The target is a 3-oxoacyl-[acyl-carrier-protein] reductase from Opisthokonta, and the binder is a nanobody. The site it faces is formed mostly by helices and loops.

Target sequence: MTSRGVALVTGAARGIGRTIARRLADDGYDIAINDPKSSLSELDNVTKEIGSKGRNVVRITADITEEVQVKEMIPFVVEKLGGLDVMVANAGICPLSPLVETSSELLDNAMAVNVRGTMLCYKYAAKQMIAQGRGGRIVGASSVAGKRPFLLGSAYVASKFAVRGLTQVAAMELGKHGITVNAYAPGFIKTEMLEDVERSMNMEPGAFVEASISTLAIPRLGETEDIAELVSFLVSKKAGYITGQTFSSDGGWL

Starting nanobody: EVQLVESGGGLVQPGGSLRLSCAASGFPPGIGVIIGWVRRAPGKGEELVARLVPRSGSTSYADSVKGRFTISADISKNTAYLQMNSLRVEDTAVYYCARWDIVGPEPPTVLGYWGQGTLVTVSS

Modelled complex:
Amino acid sequence: MTSRGVALVTGAARGIGRTIARRLADDGYDIAINDPKSSLSELDNVTKEIGSKGRNVVRITADITEEVQVKEMIPFVVEKLGGLDVMVANAGICPLSPLVETSSELLDNAMAVNVRGTMLCYKYAAKQMIAQGRGGRIVGASSVAGKRPFLLGSAYVASKFAVRGLTQVAAMELGKHGITVNAYAPGFIKTEMLEDVERSMNMEPGAFVEASISTLAIPRLGETEDIAELVSFLVSKKAGYITGQTFSSDGGWL
Amino acid sequence: EVQLVESGGGLVQPGGSLRLSCAASGFPPGIGVIIGWVRRAPGKGEELVARLVPRSGSTSYADSVKGRFTISADISKNTAYLQMNSLRVEDTAVYYCARWDIVGPEPPTVLGYWGQGTLVTVSS
């Protein structure tokens, strides 16, 4: 079966990153998946799942906040899979703290992972794609928190706004090379935490889901597959005129 | 700062009525919100007697108060109400206004806020 190209997904051990990696494998890409060493066992499970689909897959434990590790990750992907056509810089963290209690360390960590890590992935993927001379697709991870604030989110919001700015500049500089650079901005994604709170307060099941969806035009929580559908389109050949954009996938959260 | 301030408690005879108010201030608009009333009778645990999802208008009541209590809100005044009719001695409790805000979409986190409580005493 002919490969559509090579895709690298960071933060791929779980959640949105895992679902994106699975979707791009289904789309026909050979897949490189990355997460830190601490997530090795989950990353191995994703490797097995993708391999069972008949796609070539490699896994890489690398810390995206460390420039040398990102720089070395790209040649490893090229050696094992033959090139790099899609970069999904998905890895991120969501630290929460009241502003007056937010340590400089908490802020630095949010900026290191969400901003520096994203920039390094953009940088080294772009260098490889330029050298290949066949264009490419770069997609980063912002959030609805990259477009609007929320309580306790000072470090997270700042970092996700910054991803939007990085995405815009990268798109401006890389368009001449046939490389598009976009980001996705997830909204409310389904989680089991809400049910735990309901039980602790003797509240009827589904009350917090009802409250959450009351602010959405599409009255349901998002799924990781909703994000993967958007990414699948953004990295396709048909999306070649779309660049510099951060797309909300949030059910119309107004 | 965010605050919930209850008022309207007091002494009332069985069969009587009271209306509790909960004025909210300092809360930013726009994320999922549940407002409720929780009571604690002497020597008993907490009971969620009523809750409202203001945006949808959806309400829910404990079986012990159905048909007698009504929760409502005036969004323009940032105030929630509990209309308590046909009061019984067993309704004697401290009533707390509670609010739960859903914060952030990745993952959603629930912040709970409580007022200071207002005492309702039902006795002859």

Residues are numbered sequentially along each chain, not by an antibody scheme. All structures and effects described here are computed predictions, not measurements. Each step modifies the best design so far, called the reference.

## Step 1: Trp100, Gly104 and Glu106

What happens with serine in place of Trp100, leucine in place of Gly104 and aspartate in place of Glu106?

Predicted affinity decreases sharply. In the starting CDR3, Trp100 lies against the target's Met201, Met203 and Phe208, Gly104 grazes its Phe188, and Glu106 hydrogen-bonds to its Ser143 and Tyr156. The variant cannot be placed reliably. Losing the large ring may matter, but no single replacement can be blamed.

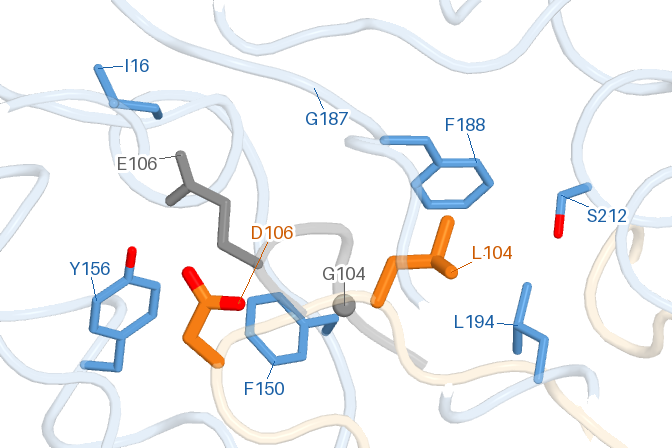
Aspartate at 106 and leucine at 104 (orange) are laid onto the earlier pose (old side chains gray), near target Phe150, Tyr156 and Phe188 (blue). Only one of the repeated predictions is pictured each time, with dashes for its possible hydrogen bonds; some don't hold up in repeat predictions, and the text doesn't count them.

## Step 2: Ile34

What does serine in place of Ile34 do in CDR1?

It is predicted to impair binding severely. Isoleucine covers the target's helical Ala207, Phe208 and Ala211, whereas the serine variant has no dependable pose. A small polar group probably cannot cover this nonpolar patch.

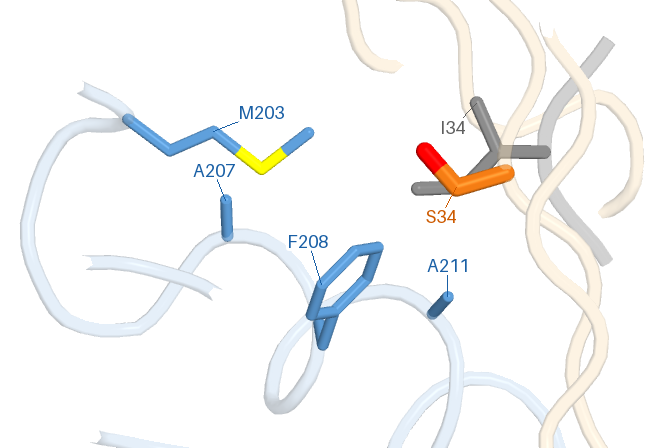
Serine in place of Ile34, with target Met203, Ala207, Phe208 and Ala211.

## Step 3: Val53

How does isoleucine in place of Val53 fare in CDR2?

It ranks higher and becomes the reference. Valine meets only the target's Ala211, while isoleucine also reaches its Glu210. The extra carbon plausibly fills space along the helix.

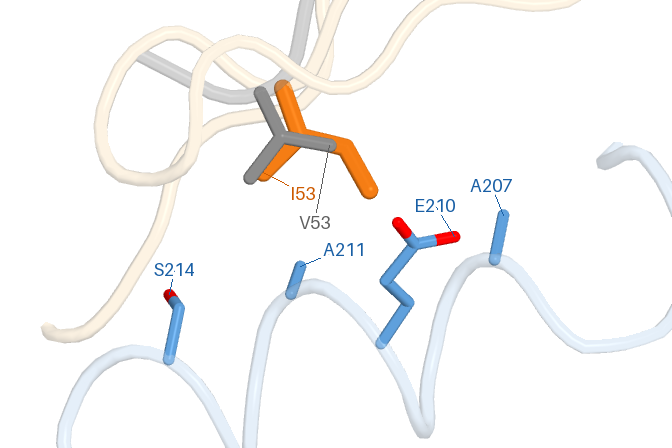
Isoleucine in place of Val53, with target Glu210 and Ala211.

## Step 4: Leu52

And isoleucine in place of the neighbouring Leu52?

Predicted affinity is essentially unchanged, so leucine stays. Neither side chain keeps a lasting contact with the target, which may explain the indifference.

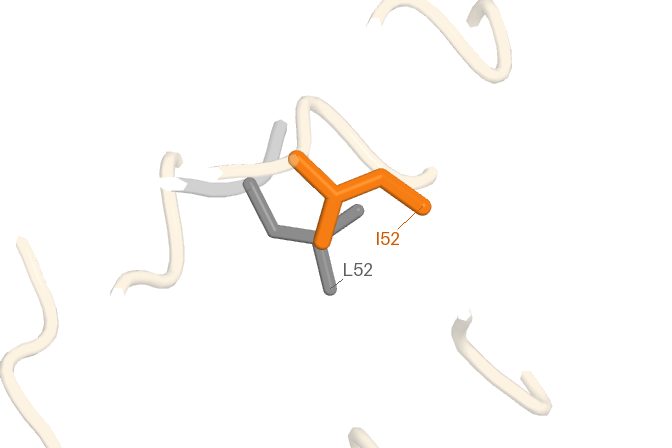
Isoleucine in place of Leu52, with no target residue near enough to draw.

## Step 5: Gly32, Val103 and Gly104

What follows from alanine in place of Gly32, isoleucine in place of Val103 and serine in place of Gly104?

The trio is predicted to boost binding and is carried forward. In CDR1, Ala32 gains a contact with target Ala211. In CDR3, Ile103 extends from target Leu151 to Leu152 as well, and Ser104 rests on target Phe150, which glycine only brushed. These small enlargements seem together to outweigh losses elsewhere, including Glu106's hydrogen bond to target Ser143.

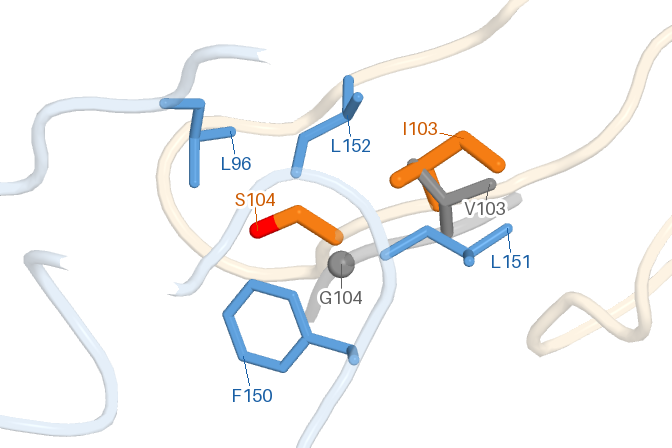
Isoleucine at 103 and serine at 104, with target Phe150, Leu151 and Leu152.

## Step 6: Pro29 and Arg55

What if serine stands in place of both Pro29 and Arg55?

The variant comes out far behind in the prediction. Pro29 has only a glancing contact with target Leu151 to lose. Arg55 lies along target Ser214 and Thr215 and hydrogen-bonds to the former's backbone; serine still bonds to Ser214 but loses the packing. Arginine's length may matter, though CDR3 also sheds contacts.

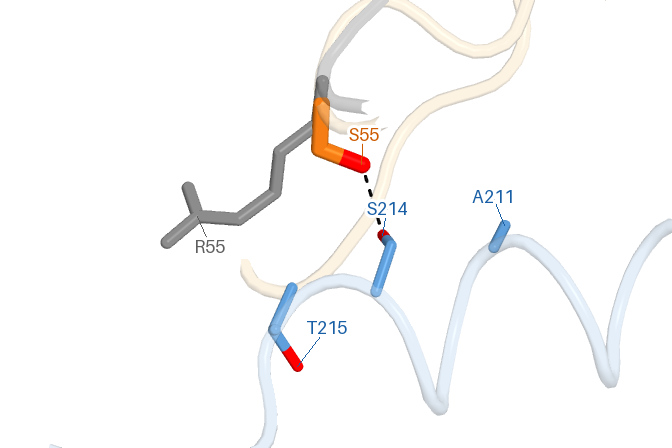
Serine in place of Arg55, with target Ala211, Ser214 and Thr215.

## Step 7: Glu106 and Pro107

How does CDR3 respond to aspartate in place of Glu106 and tyrosine in place of Pro107?

The prediction is about level, and the reference stands. Asp106 hydrogen-bonds to target Ser143 as well as Tyr156. Tyr107 keeps proline's contact with target Cys94 but not Leu96, and the binder's Pro108 leaves target Met193 and Leu194. Polar gains and packing losses may cancel.

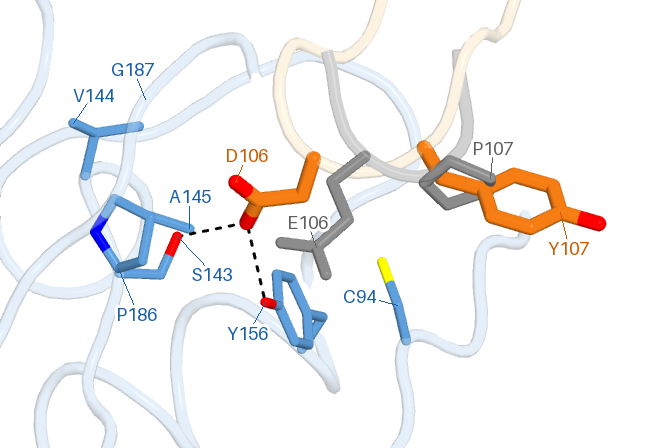
Aspartate at 106 and tyrosine at 107, with target Cys94, Ser143 and Tyr156.

## Step 8: Ile102 and Glu106

What about valine in place of Ile102, again with aspartate in place of Glu106?

This pair ranks about the same and is not kept. Valine retains the target's Phe188 and Phe208 but loses its Ala211, while aspartate retains the bond to target Tyr156 but leaves Cys94. The shorter side chains apparently preserve what matters most.

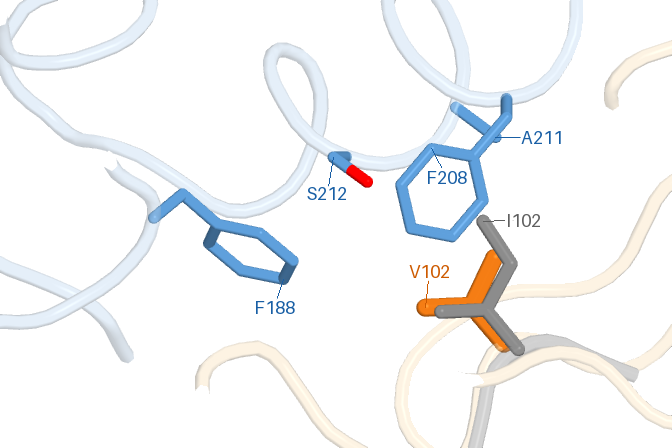
Valine in place of Ile102, with target Phe188, Phe208 and Ala211.

## Step 9: Ile34, Ile53 and Pro107

Where do leucine in place of both Ile34 and Ile53, and glutamine in place of Pro107, leave the design?

It ranks lower. Leu34 adds target Met203 and Phe208, Leu53 keeps the same partners, and Gln107 trades target Leu96 for Met193. Contacts elsewhere come and go, offering no clear explanation. Altered branching or a more flexible CDR3 could contribute.

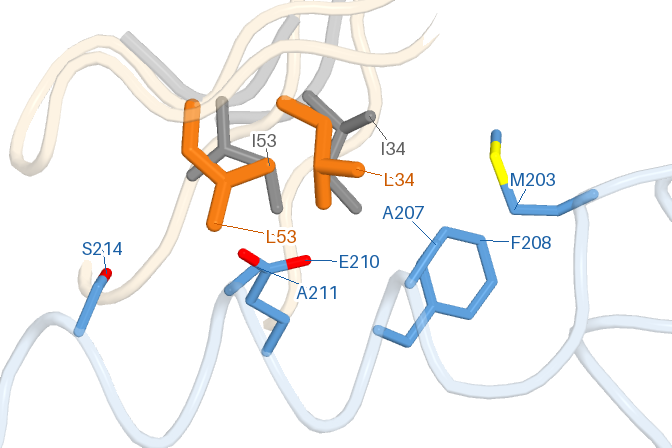
Leucines at 34 and 53, with target Met203, Phe208, Glu210 and Ala211.

## Step 10: Gly30

What is the effect of proline in place of Gly30?

Predicted binding hardly moves, and glycine remains. Either residue merely skims target Leu151, so this edge of CDR1 seems to accept a rigid ring without profiting from it.

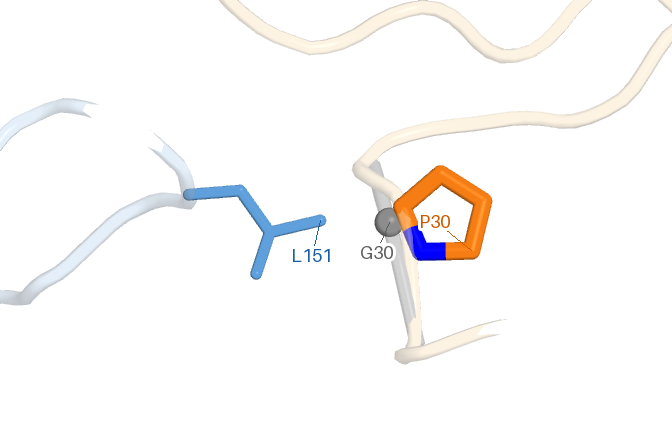
Proline in place of Gly30, with target Leu151.

## Step 11: Arg51, Arg55 and Pro108

What comes of histidine in place of Arg51, serine in place of Arg55 and aspartate in place of Pro108?

Predicted affinity decreases, and the pose shifts. His51 touches target Met203 but lacks arginine's salt bridges to Glu204 and Glu210. Ser55 makes hydrogen bonds without arginine's packing. Pro108 nestles among target Met193, Leu194, Val197 and Phe208, a greasy patch that aspartate scarcely engages, perhaps because of its charge. Any of these losses could count.

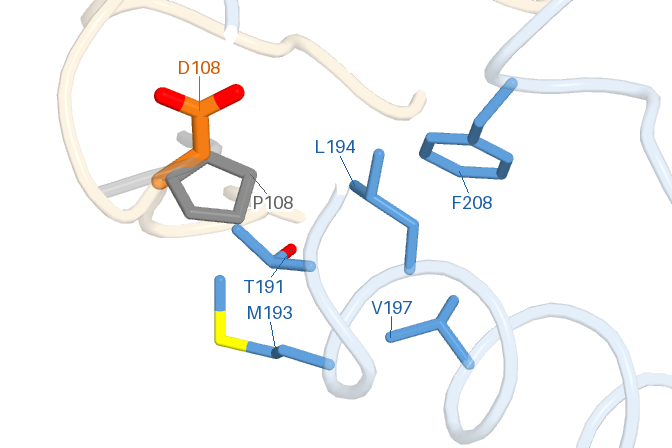
Aspartate in place of Pro108, with target Met193, Leu194, Val197 and Phe208.

## Step 12: Ser56, Pro107 and Val110

How do leucine in place of Ser56, tryptophan in place of Pro107 and methionine in place of Val110 perform?

Together they are predicted to diminish binding greatly. Leu56 gains packing against target Glu210 and Ser214, but Trp107 loses target Leu96 and Met110 loses target Val197. The added bulk may fit poorly, although the contacts do not explain so large a drop.

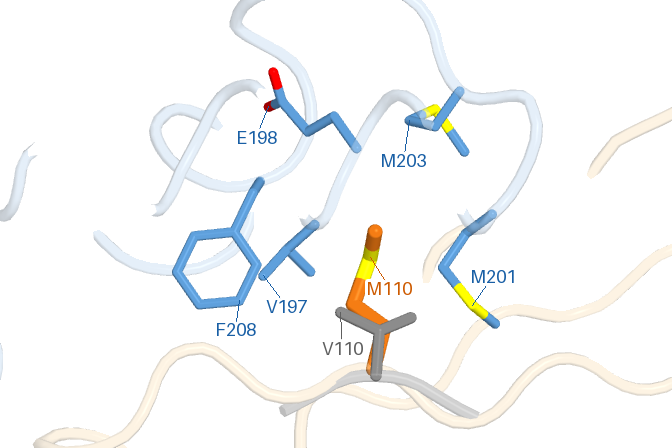
Methionine in place of Val110, with target Val197, Met201, Met203 and Phe208.

## Step 13: Glu106 and Leu111

What if aspartate in place of Glu106 is paired with isoleucine in place of Leu111?

Predicted affinity increases, and both join the reference. Asp106 bonds to the target's Ser143 and Tyr156, whose hydroxyls suit a carboxylate; the outgoing glutamate bonds only to the tyrosine. Ile111 settles against target Leu152, whereas leucine just grazes Met201. Since the aspartate pairings in steps 7 and 8 come out level, Ile111 or the combination may be responsible, but neither replacement is tested alone.

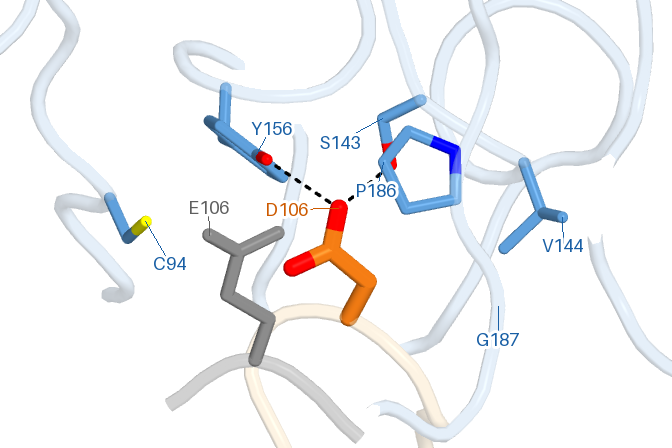
Aspartate in place of Glu106, with target Cys94, Ser143 and Tyr156.

## Step 14: Ala32, Pro108 and Ile111

What results from valine in place of Ala32, serine in place of Pro108 and threonine in place of Ile111?

The set is predicted to impair binding. Val32 adds target Thr215, but Ser108 largely gives up proline's hold on target Met193, Leu194 and Val197, and Thr111 loses target Leu152. Small polar side chains probably serve these hydrophobic surfaces less well.

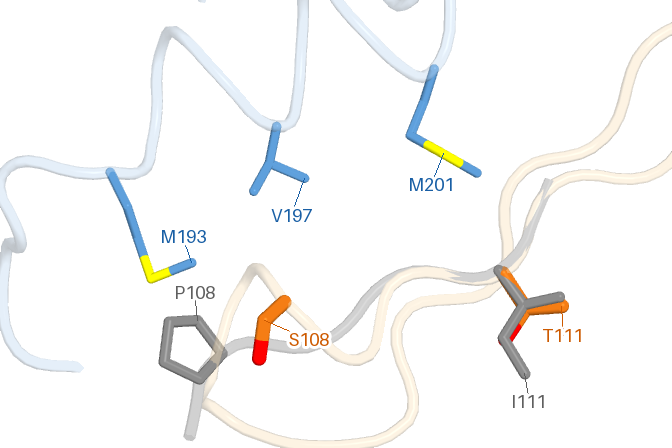
Serine at 108 and threonine at 111 near target Met193, Val197 and Met201, with the old binder laid onto the new pose.

## Step 15: Pro107 and Thr109

How do valine in place of Pro107 and asparagine in place of Thr109 compare with the reference?

They come out behind in the prediction. Proline contacts the target's Cys94, Leu96 and Tyr156, while valine has no stable partner. Position 109 meets target Leu96 either way. That points tentatively to position 107, though the binder's Ile103 and Ile111 also lose contacts.

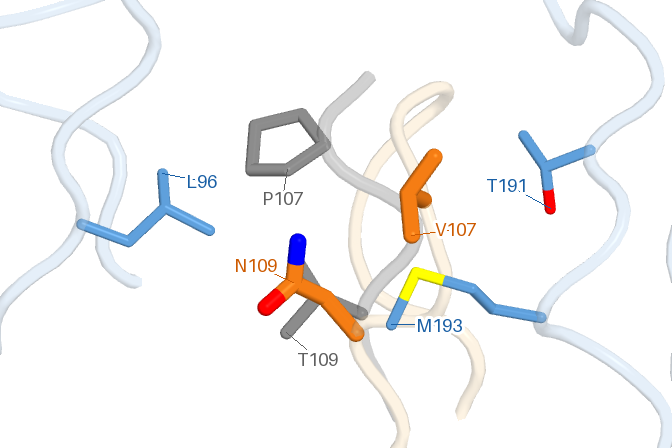
Valine at 107 and asparagine at 109 near target Leu96, Thr191 and Met193, with the old binder laid onto the new pose.

## Step 16: Ile103

What does leucine in place of Ile103 do?

It ranks lower. Both isomers lean on the target's Leu151 and Leu152, so the contacts alone give no reason. Isoleucine's branch near the backbone may fit more snugly or steady the loop.

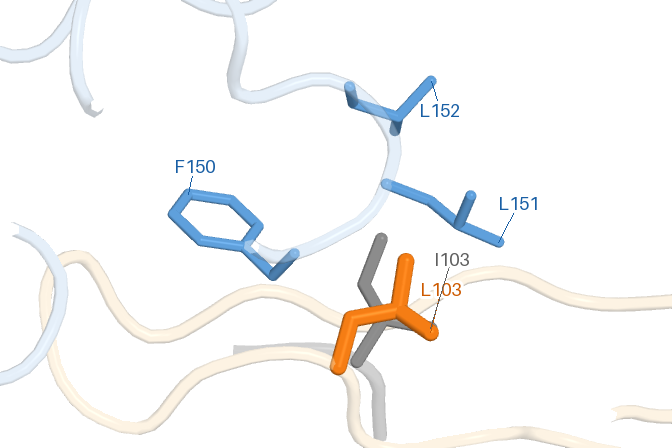
Leucine in place of Ile103, with target Phe150, Leu151 and Leu152.

## Step 17: Ser104

What happens with proline in place of Ser104?

This replacement is predicted to diminish binding. Position 104 moves from target Phe150 to Phe188 and Trp253. Its neighbours rearrange too: Ile103 exchanges target Leu151 and Leu152 for Phe150, and Pro105 loses target Phe188. Proline's restricted backbone may bend the loop into a less suitable shape.

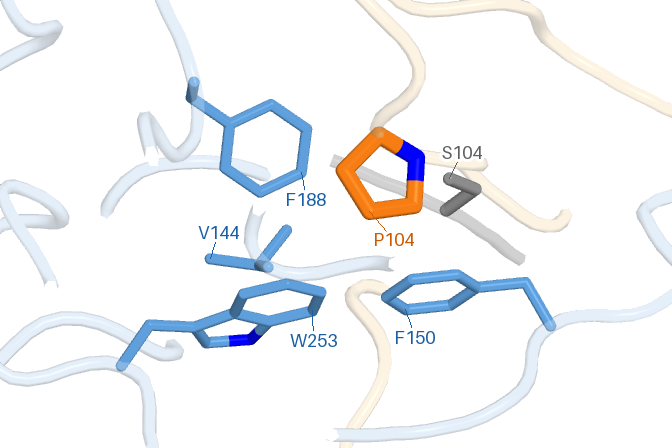
Proline in place of Ser104, with target Phe150, Phe188 and Trp253.

## The overall picture

Which design ranks highest?

The design from step 13 does, far ahead of the start in the prediction. It carries six replacements: Ala32, Ile53, Ile103, Ser104, Asp106 and Ile111. Its modelled interface is moderately confident.

Its sequence: EVQLVESGGGLVQPGGSLRLSCAASGFPPGIAVIIGWVRRAPGKGEELVARLIPRSGSTSYADSVKGRFTISADISKNTAYLQMNSLRVEDTAVYYCARWDIISPDPPTVIGYWGQGTLVTVSS

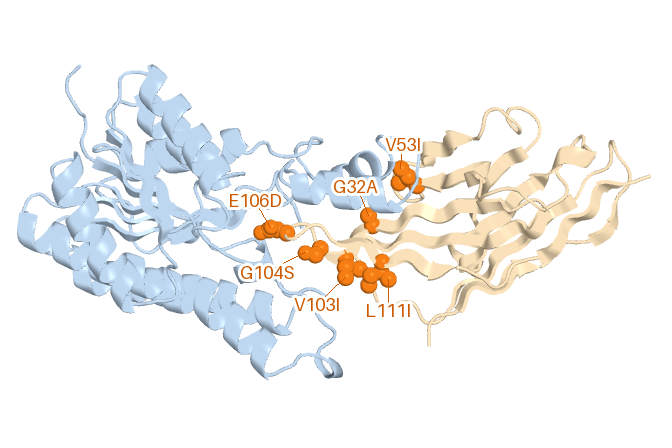
The whole complex, with the target pale blue, the binder pale orange and the side chains that differ from the start as orange spheres.

What does this target want from a binder?

The predictions favor closely fitted hydrophobic side chains with a few polar anchors. Along the target helix around Ala211, they favor isoleucine at binder positions 34 and 53, each supported by a single replacement. Grouped replacements suggest keeping Ala32 there too, along with Arg51 opposite the target's Glu204 and Glu210, and Arg55 along its Ser214 and Thr215.

In CDR3, single replacements favor isoleucine over leucine at 103 and serine over proline at 104. Contacts and grouped replacements support nonpolar packing by Trp100, Ile102, Val110, Ile111 and the prolines at 105, 107 and 108, with a carboxylate at 106 facing the target's Ser143 and Tyr156.

The predictions argue against a small polar residue at 34 and, less directly, at 100, 108 and 111. They also discourage adding bulk at 56, 107 and 110 together, and treating leucine and isoleucine as interchangeable where they touch the target.